Scientist: The target is a BlaI/MecI/CopY family transcriptional regulator from Clostridia.

Target sequence: MSNAKHTITDSEYSIMKILWNSEKKMTVSDVVRALDGNDWTPSTVSTFLQRLLKKNVVSCEKKGNTNLYYPILKQNDYDMSETESFLSKIYKGSVKNLVAALYENKKLSKEDMSELKSMFDLE

Starting minibinder: SPPSAEIIRRLFDHFMRIAERAVREGTPRETTERYVSRIRELGRPELAELFRAAMRIAERRAQ

Predicted structure:
Amino acid sequence: MSNAKHTITDSEYSIMKILWNSEKKMTVSDVVRALDGNDWTPSTVSTFLQRLLKKNVVSCEKKGNTNLYYPILKQNDYDMSETESFLSKIYKGSVKNLVAALYENKKLSKEDMSELKSMFDLE
Amino acid sequence: SPPSAEIIRRLFDHFMRIAERAVREGTPRETTERYVSRIRELGRPELAELFRAAMRIAERRAQ
């Protein structure tokens, strides 16, 4: 029955970030404006919001003729759910293997790698 | 890179996103320590330490 709850694609995550960062419930137009610089049309945004509704991670409130979207899934709950998913896929590894796996991470500077090695007392 | 290495890299990217948001939003230490504790309760203390590392990196980057 409740399949794929909390499984969010990269595109859907972009919308969820906007909803989580908003202090108010948002229309499709509000979300489109927040995605400024993207090629996403209102139709595309509406499609992603409908998928998120079906996944029960957002909800919708009608105000006049307008649908207002807001997240049901809290960002911290999503974060922990994703962490648990990753942990279930990592069966075994020494600290050396952990640091080695991160060595090729293009987003880490030499300073970041030095911090990791220091914290794990490697060398 | 081995498949396990790719999964670890993606986990670390995930941890960095959480850590950077926590720094940006001024999340209390108690809240981030509870996150660490939950990872330890799953039996993965080395990955809990990886999250602590992500927090320290995020703090350094934010100055």

All structures and binding outcomes here are computed, and none has been tested experimentally.

The first mutant changes binder alanine 5 and isoleucine 7 to aspartate. Ala5 touches target Ala101, and Ile7 rests against target Lys89 and Ile90. Is it predicted to bind less well than the starting baseline?

Colleague: Yes, far less well. No reliable bound arrangement emerges. Charge is probably costly beside these largely nonpolar contacts, though the mutations' effects can't be separated.

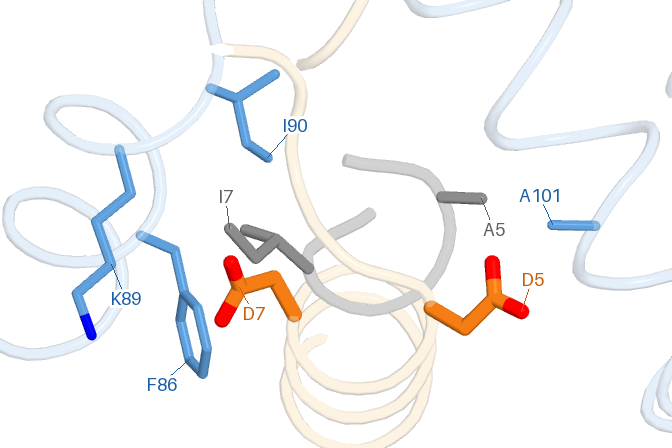
Isoleucine 7 and alanine 5 to aspartate near target Ile90 and Ala101, with old side chains gray, new ones orange and target residues blue. The close-ups each come from a single predicted structure, whose polar contacts are dashed; the text counts only contacts that most of the models share.

Scientist: Next come phenylalanine 12 to leucine, alanine 53 to serine and arginine 61 to tyrosine. On the target, Phe12 touches Leu102 and Leu108, Ala53 touches Met119, and Arg61 bonds to Asp112 and the Lys107 backbone. What is predicted for complex formation?

Colleague: It is strongly disfavoured, with no dependable docking. Reduced hydrophobic packing and a lost salt bridge could both contribute.

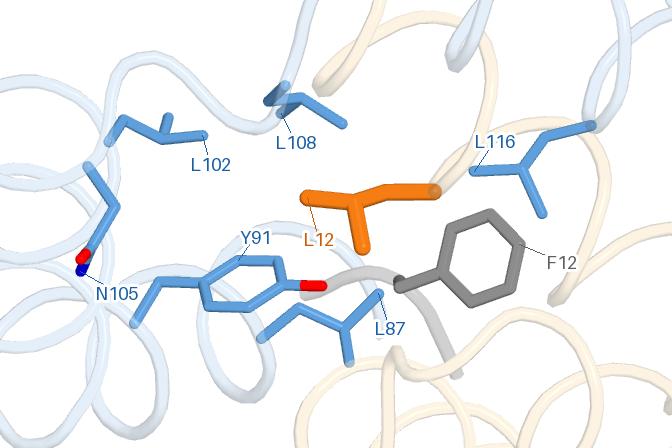
Phenylalanine 12 to leucine near target Leu102 and Leu108.

Scientist: Take glutamate 6 to isoleucine with arginine 9 to glycine. Glu6 has no lasting target contact, while Arg9 lies against target Asn105. Is this the better binder?

Colleague: Yes, predicted better, so it becomes the baseline. Ile6 has no steady partner, and Gly9 grazes target Leu102 and Lys107. Among other shifts, binder Arg44 gains a hydrogen bond to the target's Tyr91 backbone, so the benefit may come from the binder settling differently.

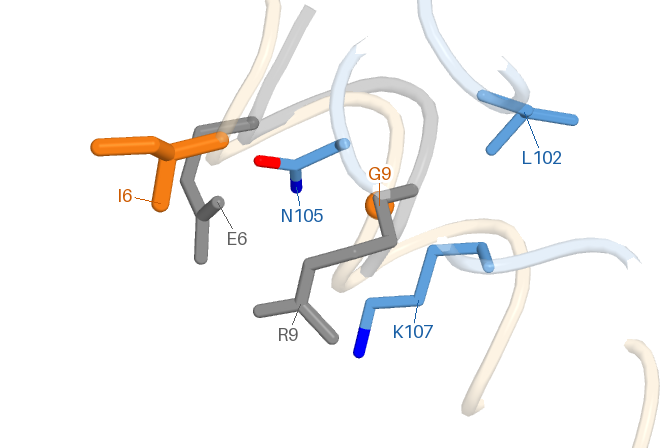
Arginine 9 to glycine and glutamate 6 to isoleucine, with target Leu102, Asn105 and Lys107.

Scientist: Now isoleucine 7 to asparagine, arginine 44 to proline and glutamate 49 to leucine. On the target, Ile7 touches Phe86, Lys89 and Ile90; Arg44 hydrogen-bonds to the backbone of Leu87, Ile90 and Tyr91; and Glu49 touches Val95 and Phe120. I'm curious whether the target is held more firmly.

Colleague: No, far less firmly in the prediction, which finds no convincing complex. Proline cannot donate arginine's hydrogen bonds, though any of the three mutations could be responsible.

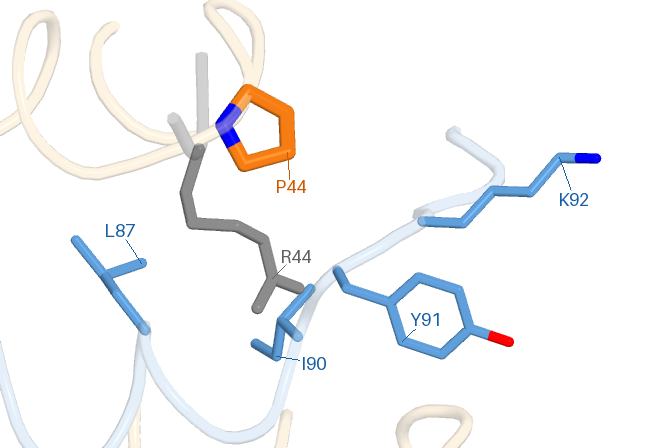
Arginine 44 to proline near target Leu87, Ile90 and Tyr91.

Scientist: Binder Ala53 now sits against target Leu116 and Phe120. Tell me whether alanine 53 to aspartate gains or loses affinity.

Colleague: It loses much of its predicted affinity, and the binder's placement becomes uncertain. A carboxylate probably pays heavily for shedding water against this hydrophobic patch.

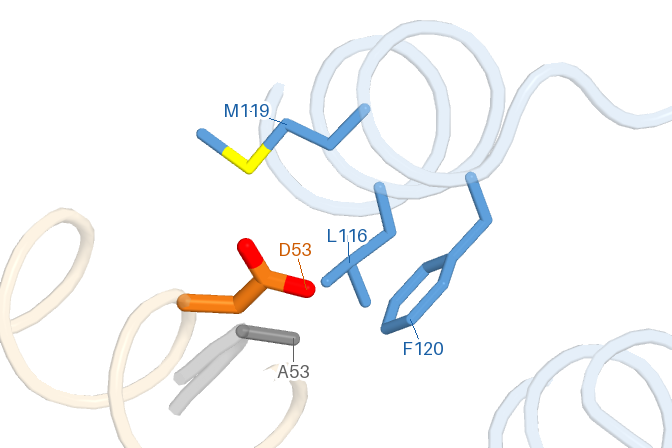
Alanine 53 to aspartate near target Leu116, Met119 and Phe120.

Scientist: Consider arginine 60 to lysine with arginine 61 to glutamine. Both arginines form salt bridges with target Asp112, and Arg60 also touches target Glu111. Does this mutant bind less well?

Colleague: Yes, it is predicted to bind far less well. Lys60 pairs with target Glu115 instead, and Gln61 has no steady partner. Losing both bridges to Asp112 is the likely cost.

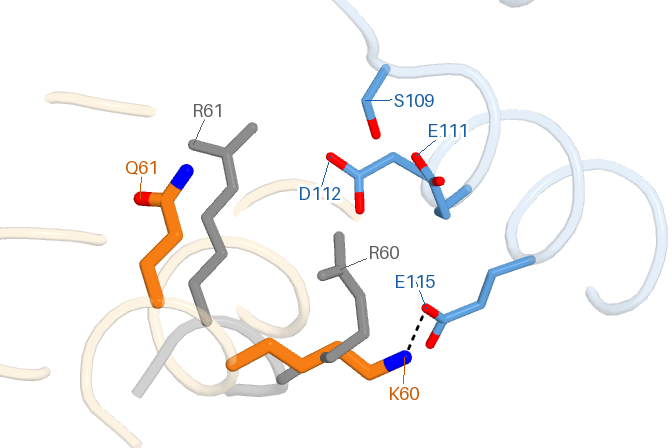
Arginine 60 to lysine and arginine 61 to glutamine near target Glu111, Asp112 and Glu115.

Scientist: Predict how alanine 5 to proline with arginine 10 to glutamine affects complex formation. Ala5 now just brushes target Asn105, and Arg10 leans on target Phe86.

Colleague: It is predicted to be disfavoured. Both replacements keep those contacts, while target Ile90 meets binder Pro3 in place of Ile8. The start of the first helix may shift, but the contacts give no clear explanation.

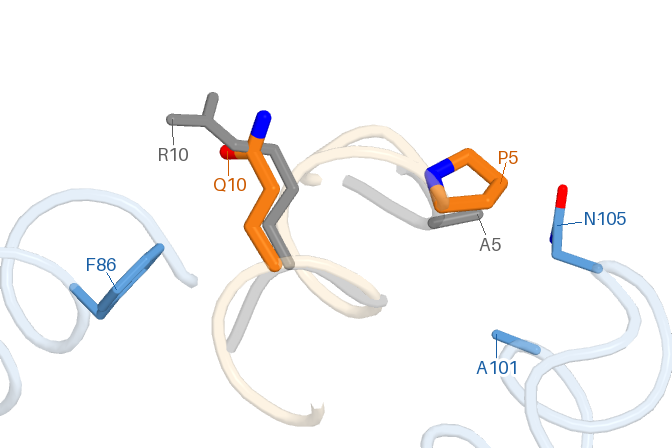
Arginine 10 to glutamine and alanine 5 to proline, with target Phe86 and Asn105.

Scientist: Next are serine 4 to asparagine, isoleucine 7 to tyrosine and isoleucine 8 to valine. Ser4 has no steady partner, Ile7 touches target Phe86, Lys89 and Ile90, and Ile8 touches target Ile90, Leu98 and Leu102. Is this predicted to be the better binder?

Colleague: Yes, and it becomes the baseline. Tyr7 and Val8 keep the same partners, and Asn4 hydrogen-bonds to the target's Tyr91 backbone. That bond or the ring's broader surface may help, but neither is isolated here.

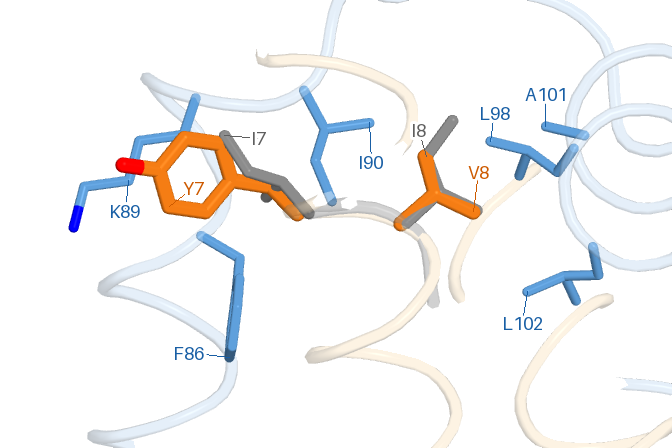
Isoleucine 8 to valine and isoleucine 7 to tyrosine near target Phe86, Ile90 and Leu98.

Scientist: I wonder whether leucine 11 to phenylalanine with aspartate 13 to serine holds the target more firmly. Leu11 nestles against target Thr83, Phe86 and Ile90, and Asp13 forms a salt bridge with target Lys107.

Colleague: No, the predicted hold is far weaker, without a trustworthy bound structure. Crowding by the ring, loss of the bridge, or both could explain it.

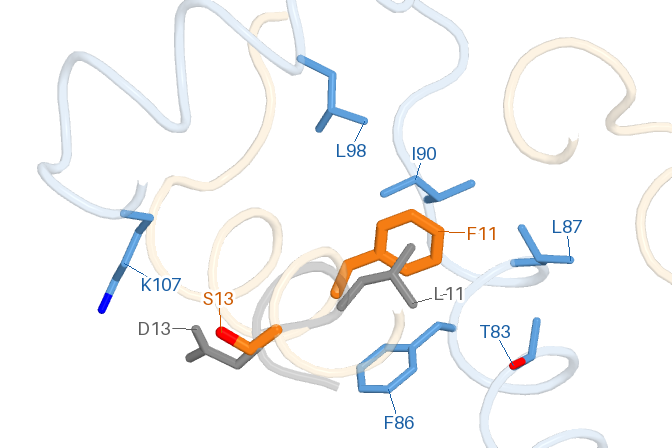
Leucine 11 to phenylalanine and aspartate 13 to serine, with target Phe86, Ile90 and Lys107.

Scientist: Binder Glu46 lies against target Gly93, Ser94 and Leu98. Does glutamate 46 to glycine gain or lose affinity?

Colleague: A large loss is predicted. Gly46 only skims target Val95, and binder Arg44 loses its bonds to the target backbone at Leu87 and Tyr91. Glutamate may help position that arginine, and glycine may also loosen the helix.

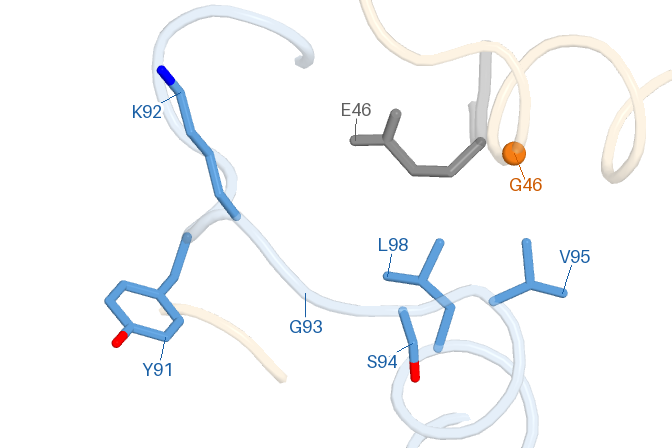
Glutamate 46 to glycine near target Gly93, Ser94 and Val95.

Scientist: Now arginine 44 to tryptophan with arginine 61 to tyrosine. Arg44 bonds to the target backbone at Leu87, Ile90 and Tyr91, and Arg61 pairs with target Asp112. Does this mutant bind less well?

Colleague: Yes, far less well by prediction, with no well-defined complex. The aromatic rings probably can't replace those polar interactions, though each mutation's share is unknown.

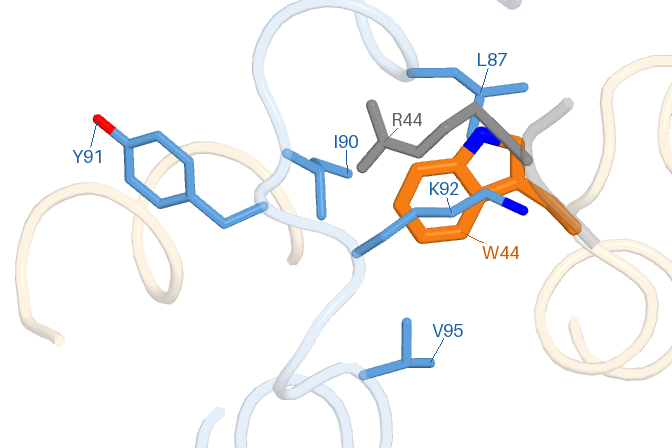
Arginine 44 to tryptophan near target Leu87, Ile90 and Tyr91.

Scientist: Binder Tyr7 covers target Phe86, Lys89 and Ile90. Predict the effect of tyrosine 7 to alanine on complex formation.

Colleague: It is expected to be disfavoured. Ala7 still touches target Lys89 and Ile90 but misses Phe86, suggesting that a side chain large enough to reach that ring is useful.

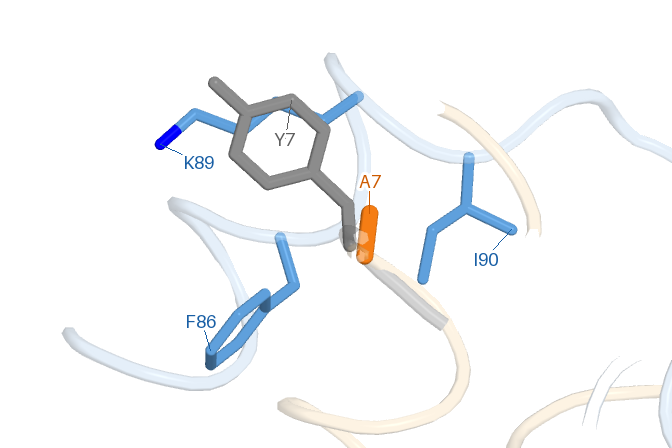
Tyrosine 7 to alanine near target Phe86, Lys89 and Ile90.

Scientist: Back to binder Glu46, beside target Gly93, Ser94 and Leu98. Does glutamate 46 to leucine make a better binder?

Colleague: No, it is predicted far worse. Leu46 contacts target Val95 instead, and binder Arg44 again loses its bond to target Tyr91. Leucine suits helices, so flexibility alone can't explain both mutants. Glutamate's fit beside this target loop seems to matter.

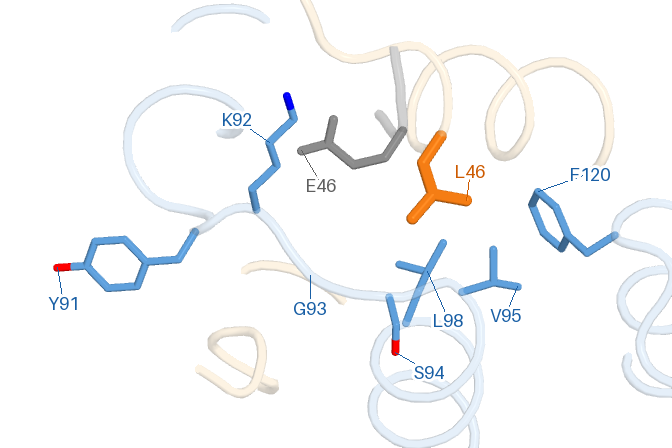
Glutamate 46 to leucine near target Gly93, Ser94 and Val95.

Scientist: Take leucine 11 to phenylalanine alone, where leucine meets target Thr83, Phe86 and Ile90. Is the target bound more firmly?

Colleague: No, modelled binding is far weaker, and no reliable placement is found. This mutation is damaging even with binder Asp13 intact, probably because the ring doesn't fit leucine's space.

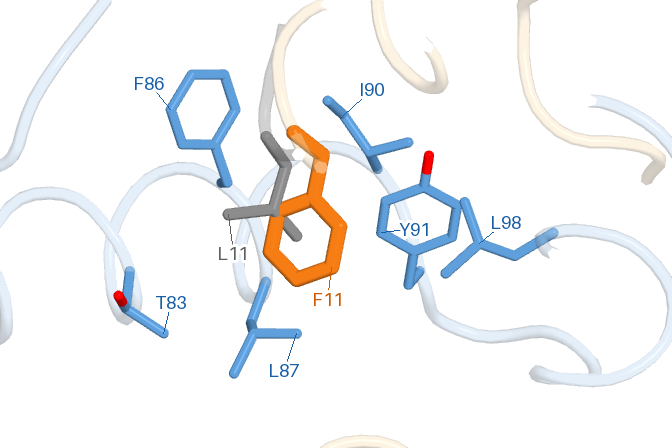
Leucine 11 to phenylalanine near target Thr83, Phe86 and Ile90.

Scientist: Binder His14 hydrogen-bonds to target Thr83 and the Asp79 backbone, and touches target Glu82. Tell me whether histidine 14 to glutamine gains or loses affinity.

Colleague: Predicted affinity drops sharply. Gln14 makes neither bond and hardly reaches target Thr83 and Phe86, while binder Tyr35 loses contact with target Asp79. Histidine's rigid ring likely offers a geometry that the flexible amide doesn't reproduce.

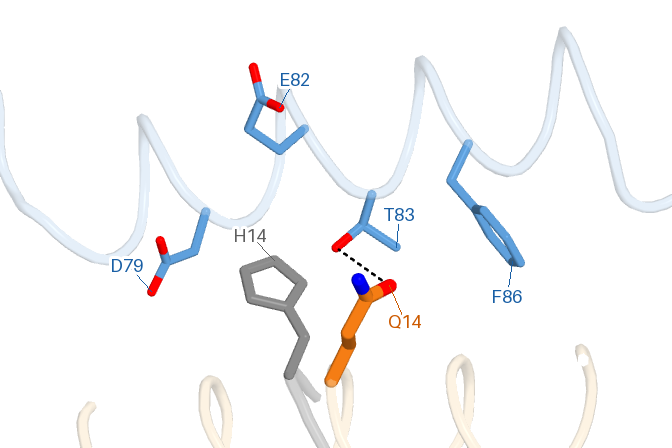
Histidine 14 to glutamine near target Asp79, Glu82 and Thr83.

Scientist: Binder Tyr35 also hydrogen-bonds to target Thr83 and the Asp79 backbone, and rests against target Asp79 and Met80. Does the tyrosine 35 to phenylalanine mutant bind less well?

Colleague: No, it is predicted to bind better and becomes the baseline. Phe35 keeps the packing without either bond. Binder His14 already serves those partners, so burying the hydroxyl may cost more than its bonds repay.

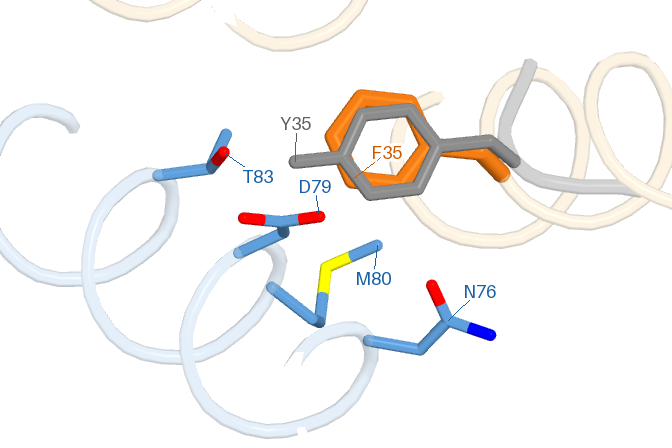
Tyrosine 35 to phenylalanine near target Asp79, Met80 and Thr83.

Scientist: Which design is best overall?

Colleague: This last one, predicted to bind far better than the start. It carries serine 4 to asparagine, glutamate 6 to isoleucine, isoleucine 7 to tyrosine, isoleucine 8 to valine, arginine 9 to glycine and tyrosine 35 to phenylalanine.

Final sequence: SPPNAIYVGRLFDHFMRIAERAVREGTPRETTERFVSRIRELGRPELAELFRAAMRIAERRAQ

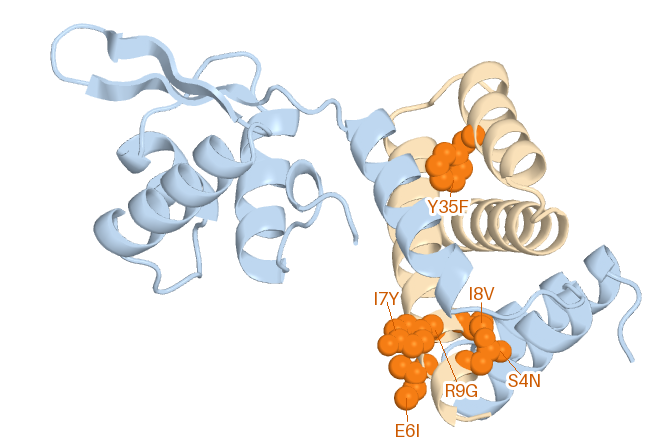
The final complex, with the target pale blue, the binder pale orange and side chains that differ from the start as orange spheres.

Scientist: What does this target want from a binder?

Colleague: The predictions favor a closely fitted hydrophobic face, with binder Tyr7, Val8, Leu11 and Phe12 covering target Phe86, Ile90, Leu98 and Leu102. In the binder, position 7 prefers tyrosine's bulk to alanine, 11 prefers leucine to phenylalanine, and 35 prefers a ring without the hydroxyl. Avoid negative charge at 53, where alanine meets target Leu116 and Phe120.

Around that face, they favor specific polar residues: histidine at 14 for target Asp79 and Thr83, and glutamate at 46 beside target Gly93 and Ser94. Avoid glutamine at the former and glycine or leucine at the latter. On the less certain evidence of combined mutations, they also favor keeping binder Arg44 to hydrogen-bond with the target backbone, and Arg60 and Arg61 to pair with target Asp112.